Scientist: A tryptophan sits on a strand of our target, a bacterial DUF5615 domain-containing protein, right where a nanobody is modelled to meet it.

The target sequence is: MKIWVDAQLPPTLASWLTETFGLEASALRDLGLRDAQDMEIFGAARAENVVIITKDSDFIDLVCRLGSPPQILWLTCGNVTNRNLRKLLMATLPNALEQLQQGEMIVEITNTP

The starting nanobody is: EVQLLESGGGLVQPGGSLRLSCAASGFTFSNYFMSWVRQAPGKGPEWVSGINGRGRHTYYAASVKGRFTISRDNSKNTLYLQMNSLRAEDTAVYYCARNSFGYYRDGFAPRGQGTLVTVSS

A model of the two together, with the target as the first chain:
């Protein structure tokens, strides 16, 4: 699966996902989409059948209305340090990847019970 | 196996109210974004409302916002849709869905029979 990392997330997250989980991950800024509107990003992501990792609930609204692809890996953890984000992903991402592989349109990762 | 069972539909006059329920089993309910999707006779499916696994974030189609309220009770594995100020155009079979259209690269394929809501004078 291909993963696109939203511009609001740490710029090094894509390389960390590649190094730590062996994922094909790219940051939107490295794809020339840093300043693109959400609909343009969504359309490009659909064409490439990718997973978007984002904190932005606008992608949830889009995928609900327009359907998959893309799939959304939705982070609802609020403001966290890069270290705490990586700790959260170490604990939660293996199960989230399994759900995405099974075809789930939206997979949420949160640090609140 | 994932099972979703909708209930609470019926015949109601315009301006009336109904509360739909969806009993879920076969998966960890609290981990999944859930939606209501409706399909009127002869029309394609229309996403109506969605709620995240913890129940903290809710979403609505413009056509129902302000009139419908989605909720969930994770201790009972149950999704709800409170429908107020019902209109004739709300007449449809209502389905609950894990996510929304994510099962349906080739179209909407409901897991349950749905529950019929008829709004008529």
């Amino acid at each position: 699966m291909k993963i696109w990392v939203d511009a609001q997330l740490p710029p090094t997250l894509a390389s960390w996902l590649t190094e730590t989980f062996g994922l094909e991950a790219s940051a939107l800024r490295d794809l020339g989409l840093r300043d693109a509107q959400d609909m343009e990003i969504f359309g490009a992501a659909r064409a490439e059948n990718v997973v978007i990792i984002t904190k932005d609930s606008d992608f949830i609204d889009l995928v609900c209305r327009l359907g998959s692809p893309p799939q959304i890996l939705w982070l609802t953890c609020g403001n966290v340090t890069n270290r705490n984000l990586r700790k959260l992903l170490m604990a939660t991402l293996p199960n989230a990847l399994e759900q995405l592989q099974q075809g789930e349109m939206i997979v949420e990762i949160t640090n609140t019970p | 196996e994932v099972q979703l069972l909708e209930s609470g539909g019926g015949l109601v006059q315009p301006g009336g109210s109904l509360r739909l329920s969806c009993a879920a089993s076969g998966f960890t309910f609290s981990n999944y974004f859930m939606s209501w999707v409706r399909q009127a006779p002869g029309k394609g499916p229309e996403w109506v409302s969605g709620i995240n696994g913890r129940g903290r974030h809710t979403y609505y189609a413009a056509s129902v916002k302000g009139r419908f309220t989605i909720s969930r009770d994770n201790s009972k594995n149950t999704l709800y849709l409170q429908m107020n100020s019902l209109r004739a155009e709300d007449t449809a079979v209502y389905y609950c869905a894990r996510n929304s259209f994510g099962y349906y690269r080739d179209g909407f394929a409901p897991r349950g029979q749905g529950t019929l809501v008829t709004v008529s004078s």

Colleague: All the structures and binding effects here are computed, not measured. Numbering is sequential along each chain, with no antibody scheme. That tryptophan, W74, is surrounded by the binder's F33 from CDR1 and N52, H57 and Y59 from CDR2, while CDR3 meets target E104, M105 and I106. Each candidate adds binder substitutions to the incumbent, the best design so far, and is compared with it.

Scientist: True or false: N99L with F101R, both in CDR3, changes predicted binding very little.

Colleague: False; predicted binding improves greatly, and this becomes the incumbent. N99 hydrogen-bonds to target E104 and the I106 backbone, whereas L99 rests against M105 and pairs with its backbone. F101 has no steady partner, but R101 touches target Q71 and bonds backbone to backbone with G103. The pose shifts, bringing binder G102 and Y104 against target residues 66 to 68. Better backbone pairing may explain the gain, but neither substitution can take sole credit.

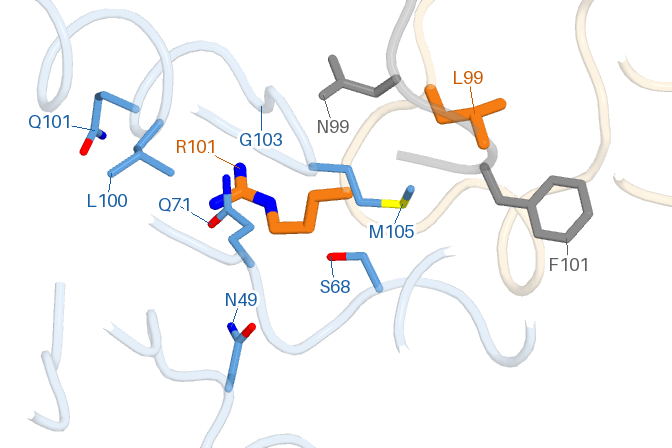
N99L and F101R near target Q71, G103 and M105, with old side chains gray, new ones orange and target residues blue. Dashes in these pictures mark polar contacts in a single prediction; the text follows the consensus of the predictions, so the two can differ.

Scientist: Might the Y32F and L99I candidate be expected to bind more poorly?

Colleague: Yes, much poorer binding is expected. In the incumbent, Y32 in CDR1 lies against target Q99 and E104, and L99 against M105. The candidate drops a hydroxyl and moves a branch nearer the backbone, but it cannot be placed reliably, so contacts offer no explanation.

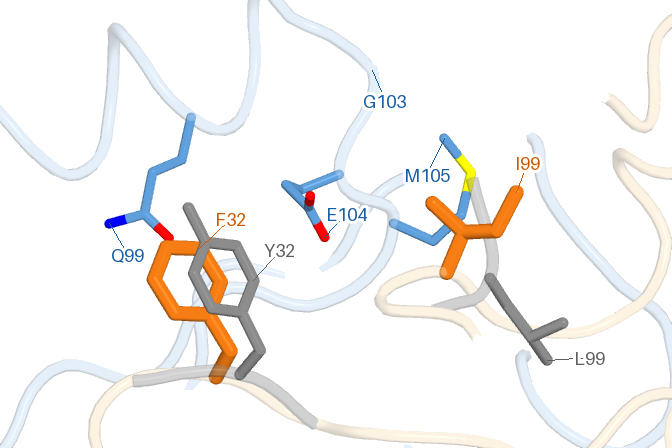
Y32F and L99I beside target Q99, E104 and M105.

Scientist: Tighter or looser binding after R54L in CDR2 and S100D in CDR3?

Colleague: Much looser, by prediction. R54 lies against target P113, and S100 grazes S68, G103 and M105. Removing a positive charge and adding a negative one could be unwelcome at a site bearing acidic residues, but with no dependable pose that is conjecture.

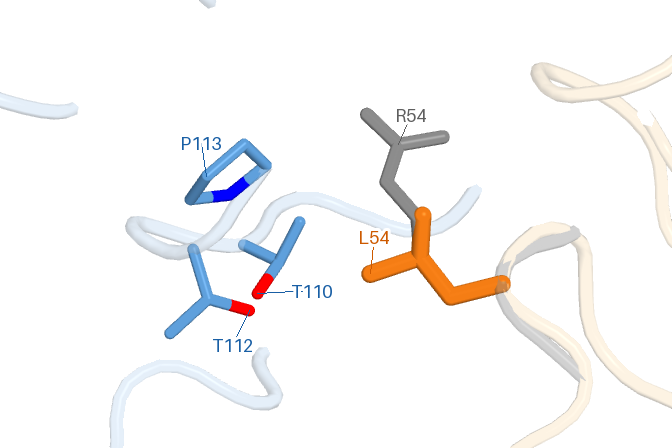
R54L, laid onto the earlier design's pose, near target T110, T112 and P113.

Scientist: Does the Y59H candidate lose affinity?

Colleague: No, it gains predicted affinity and becomes the incumbent. Y59 spreads across target S57, I60, D61 and W74. The smaller histidine keeps I60 and hydrogen-bonds to D61, so a ring nitrogen probably suits this acidic spot on the helix. Elsewhere, binder F33 gains contact with target W74, and binder R101 bonds to the target's Q101 backbone.

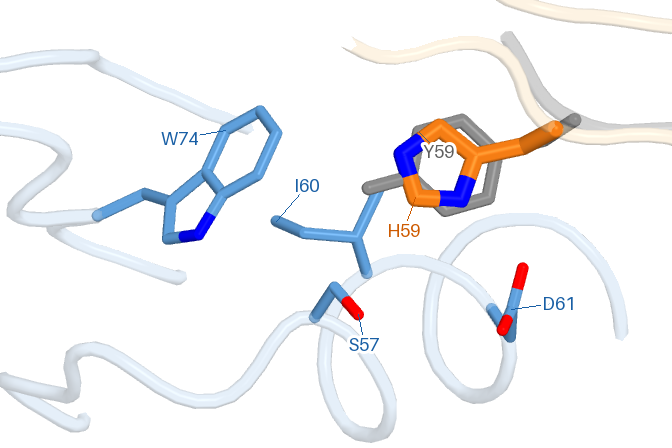
Y59H among target S57, I60, D61 and W74.

Scientist: True or false: Y104H in CDR3 makes little difference to binding.

Colleague: True, as modelled, so the incumbent stays. Either ring rests on the target loop at L66 and G67. Binder R101 loses its bond to target Q101 at no evident cost.

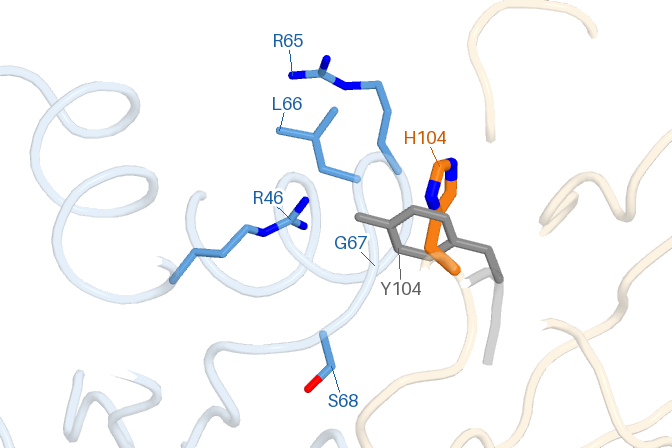
Y104H beside target L66 and G67.

Scientist: Might H59Y with L99S be expected to weaken binding?

Colleague: Yes, far weaker binding is expected. Tyrosine gives up the hydrogen bond to target D61. Serine bonds to target E104 but loses the packing and backbone pairing with M105, and binder R101 loses its bonds to target Q101 and G103. Both substitutions may contribute.

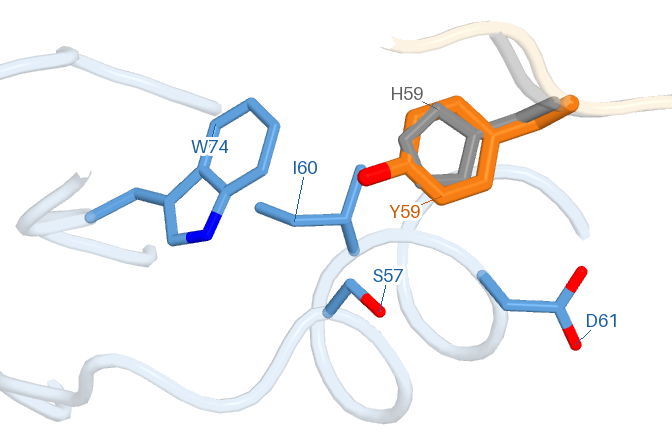
H59Y near target I60, D61 and W74.

Scientist: Tighter or looser after S100A and Y104F?

Colleague: Neither, really, in the prediction, and the incumbent stands. Alanine, like serine, only brushes target G103 and M105. Phenylalanine keeps target L66 and G67 and adds R65. Neither hydroxyl seems important.

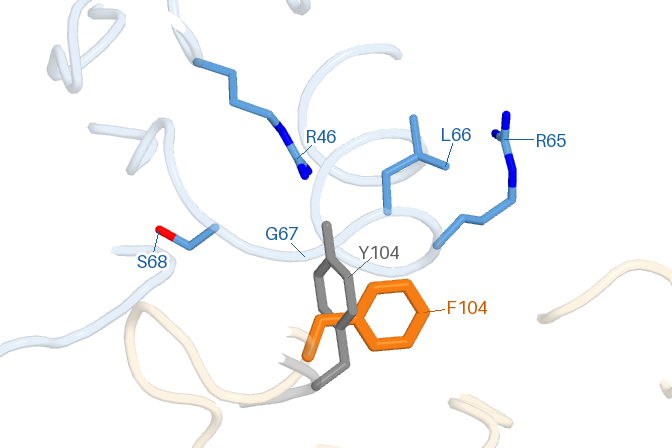
Y104F alongside target R65, L66 and G67.

Scientist: Does the candidate with Y32T and N52R lose affinity?

Colleague: Yes, a great deal of predicted affinity is lost. Y32 touches target E104, while N52 sits against W74 and hydrogen-bonds to E108. Arginine might seem a natural partner for that glutamate, but it is much longer than asparagine. No trustworthy pose emerges, so the cause stays open.

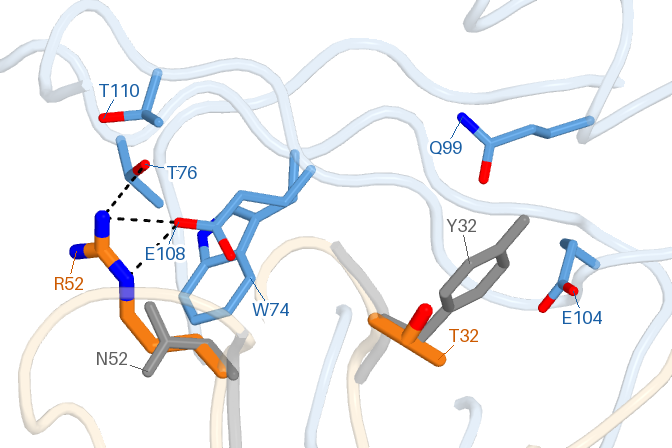
Y32T and N52R with target W74, E104 and E108.

Scientist: True or false: Y104F alone changes binding very little.

Colleague: True; predicted binding is similar, and the substitution is not kept. Here phenylalanine has no steady contact where tyrosine meets target L66 and G67, while binder R54 gains contact with target T112. That loop packing may be worth little.

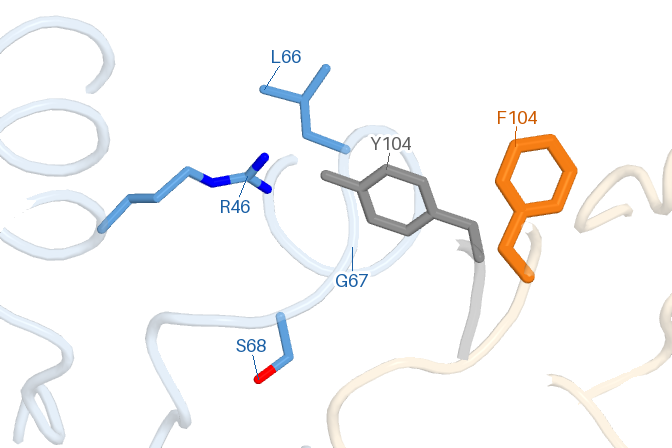
Y104F near target L66, G67 and S68.

Scientist: Might R54W with L99K be expected to bind more poorly?

Colleague: Yes, it should bind far more poorly. R54 bonds to the target's T112 backbone and touches P113, and L99 lies on target M105. A bulky ring at the first site or a charge at the second could be disruptive, but the pose is too uncertain to tell.

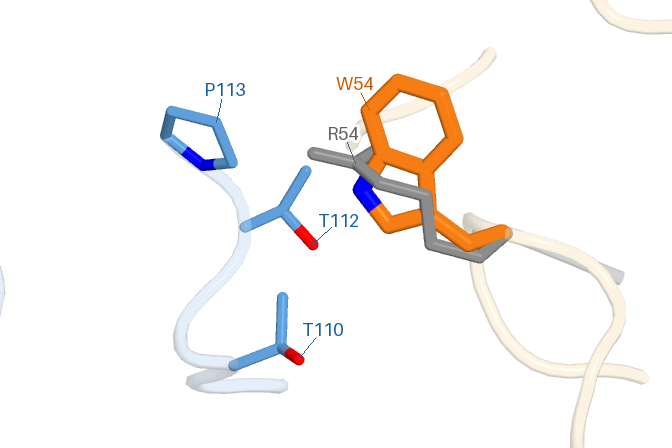
R54W by target T110, T112 and P113.

Scientist: Tighter or looser after L99D and Y104M?

Colleague: Far looser, as computed. Aspartate loses leucine's hold on target M105 and puts a negative charge near E104, and binder R101 loses its bonds to target Q101 and G103. Methionine keeps target G67 and trades L66 for S68 and M105. Charge repulsion is a plausible cause, though it is not isolated.

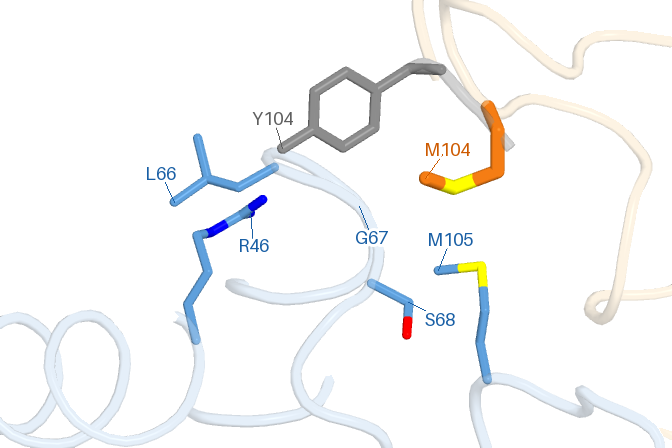
Y104M near target G67, S68 and M105.

Scientist: Does R101S with G102K, both in CDR3, cost affinity?

Colleague: No, predicted affinity is preserved, though the incumbent remains. Serine loses arginine's bond to target Q101, but keeps Q71 and the backbone pairing with G103, to which it adds a hydrogen bond. G102 skims target S68, and lysine finds no lasting partner. Arginine itself appears dispensable at 101.

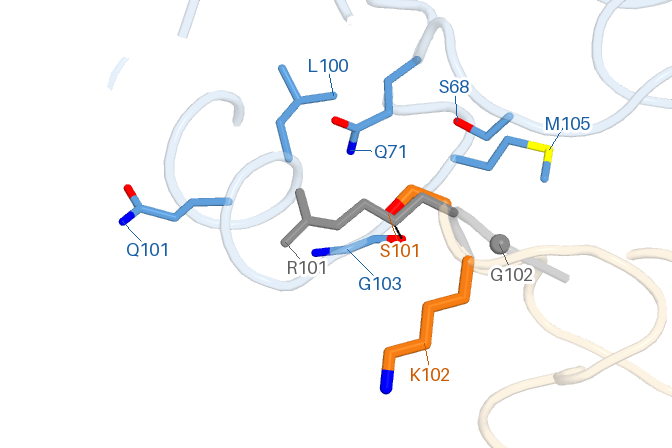
R101S and G102K near target S68, Q71 and G103.

Scientist: True or false: F33V with R101A leaves binding much the same.

Colleague: False; predicted binding deteriorates sharply. F33 spans target I60, C64, W74 and I106, whereas valine reaches only I106. Alanine loses the bond to target Q101 but keeps Q71 and G103, much as serine does. That suggests the uncovered hydrophobic patch is the larger problem, without proving it.

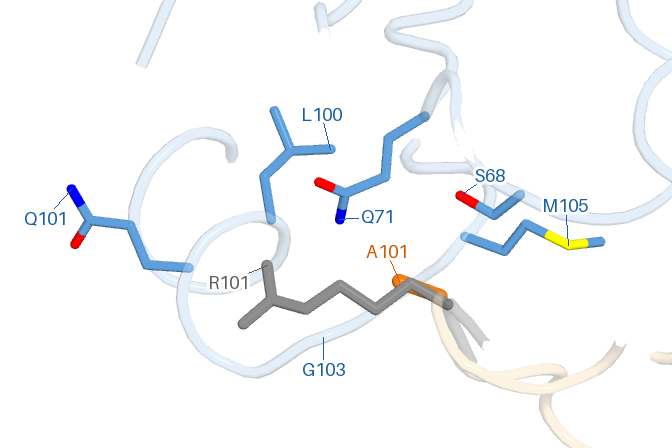
R101A with target Q71, Q101 and G103.

Scientist: Might R98S with R101Y, again in CDR3, be expected to weaken binding?

Colleague: Yes, much weaker binding is expected. The salt bridge from R98 to target E104 becomes a hydrogen bond. Tyrosine loses R101's contacts and merely grazes E104, and binder L99 no longer pairs with the target's M105 backbone. Lost charge pairing and a displaced CDR3 could both matter.

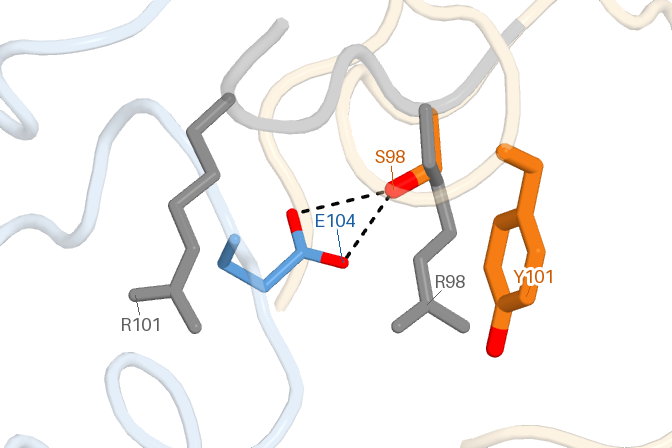
R98S and R101Y near target E104, with the old binder laid onto the new pose.

Scientist: Tighter or looser after S100V and R105G in CDR3?

Colleague: Tighter, by prediction, and this becomes the incumbent. Where serine makes only glancing contact, valine settles against target G103 and E104. R105 hardly reaches target P69, and glycine has no steady contact. Binder L99 also gains target C64, and binder R54 adds packing against T110 and T112. Added nonpolar surface or a more flexible loop might be responsible; the two are not separated.

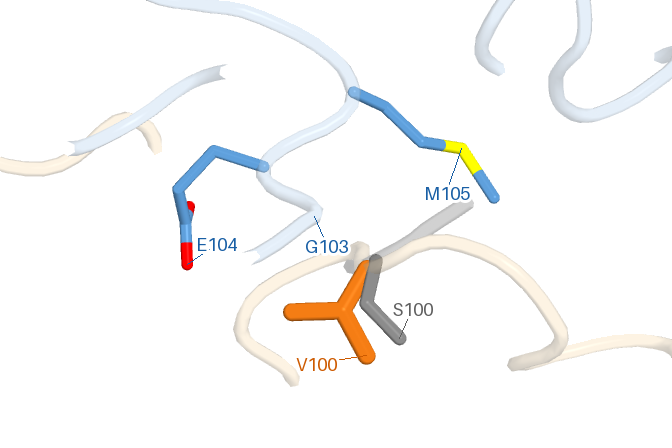
S100V beside target G103, E104 and M105.

Scientist: Does the F33V and R54D candidate lose affinity?

Colleague: Yes, predicted affinity is lost. Valine keeps target W74 and I106 but lets go of I60 and C64. R54 lies along target T110, T112 and P113, donating hydrogen bonds to the backbone, whereas aspartate scarcely reaches T112. Both replacements may simply be too short.

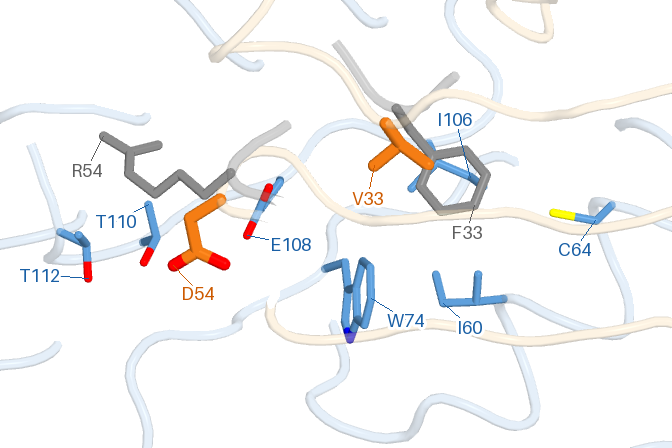
F33V and R54D with target I60, C64, W74, I106 and T112.

Scientist: True or false: Y32N changes binding very little.

Colleague: False; modelled binding deteriorates. Tyrosine lies against target Q99 and E104, while asparagine only brushes E104, and binder R54 loses target T110. The ring probably supplies reach and surface that a small amide lacks.

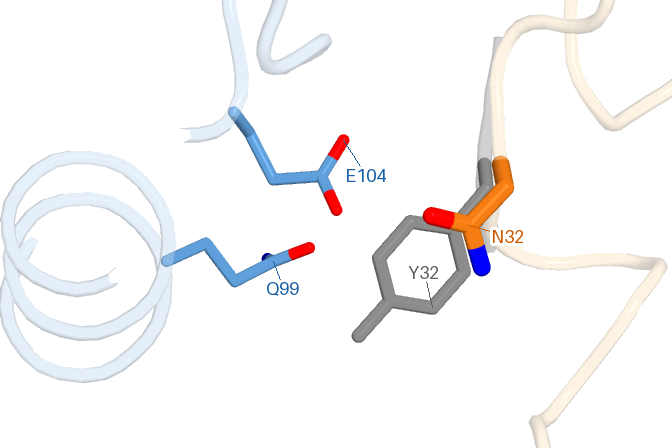
Y32N next to target Q99 and E104.

Scientist: Might the L99W candidate be expected to bind more poorly?

Colleague: Yes, far poorer binding is expected. Tryptophan still touches target M105 but loses leucine's backbone pairing and its contact with C64. Binder V100 and Y104 lose contacts too, suggesting that the large ring unseats CDR3.

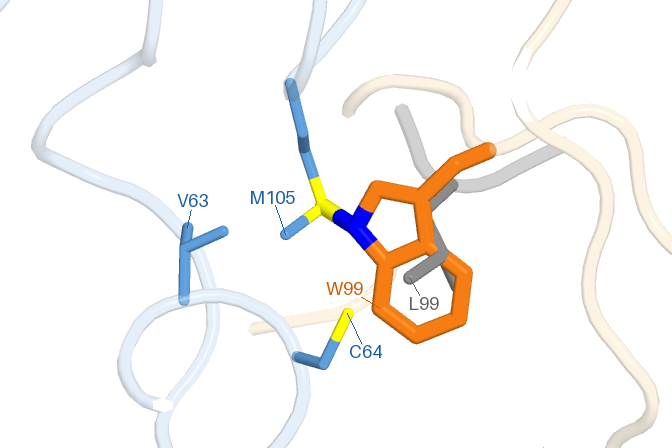
L99W near target V63, C64 and M105.

Scientist: Which design comes out best overall?

Colleague: The one carrying Y59H, N99L, S100V, F101R and R105G. It is predicted to bind far better than the start, with a confidently modelled interface.

Its sequence is: EVQLLESGGGLVQPGGSLRLSCAASGFTFSNYFMSWVRQAPGKGPEWVSGINGRGRHTHYAASVKGRFTISRDNSKNTLYLQMNSLRAEDTAVYYCARLVRGYYGDGFAPRGQGTLVTVSS

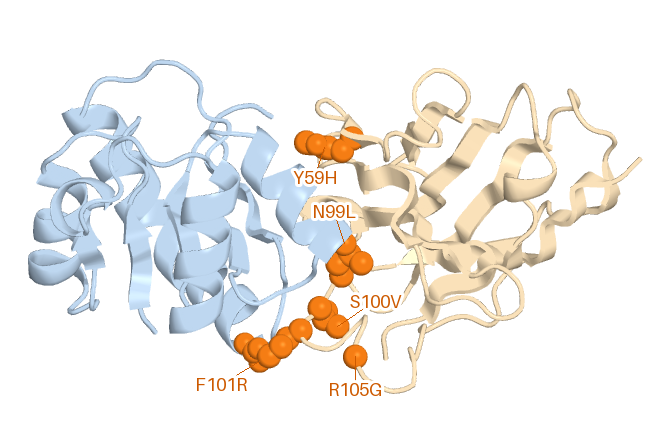
The whole final complex, with the target pale blue, the binder pale orange and side chains that differ from the start as orange spheres.

Scientist: So what does this target want from a binder?

Colleague: The predictions favor a large hydrophobic ring at binder position 33, covering target I60, C64, W74 and I106. Around it, they favor histidine at 59 to bond with target D61 and tyrosine at 32 against Q99 and E104. The best design also keeps binder N52 bonded to target E108, R54 along the target's C-terminal backbone, and R98 in a salt bridge with target E104. The evidence for 33, 52, 54 and 98 comes only from paired substitutions.

In CDR3, they favor backbone pairing with target G103 and M105, with leucine at 99 and valine at 100 together with glycine at 105. Position 101 can be arginine or, alongside lysine at 102, serine, and 104 accepts several rings. They disfavor shrinking 33 or putting a small polar residue at 32, and every candidate that replaces R54 or L99 fares worse. At 99, where polar, charged, beta-branched and bulky replacements all appear in much poorer candidates, the predicted preference is a medium-sized nonpolar side chain that lets the two backbones meet.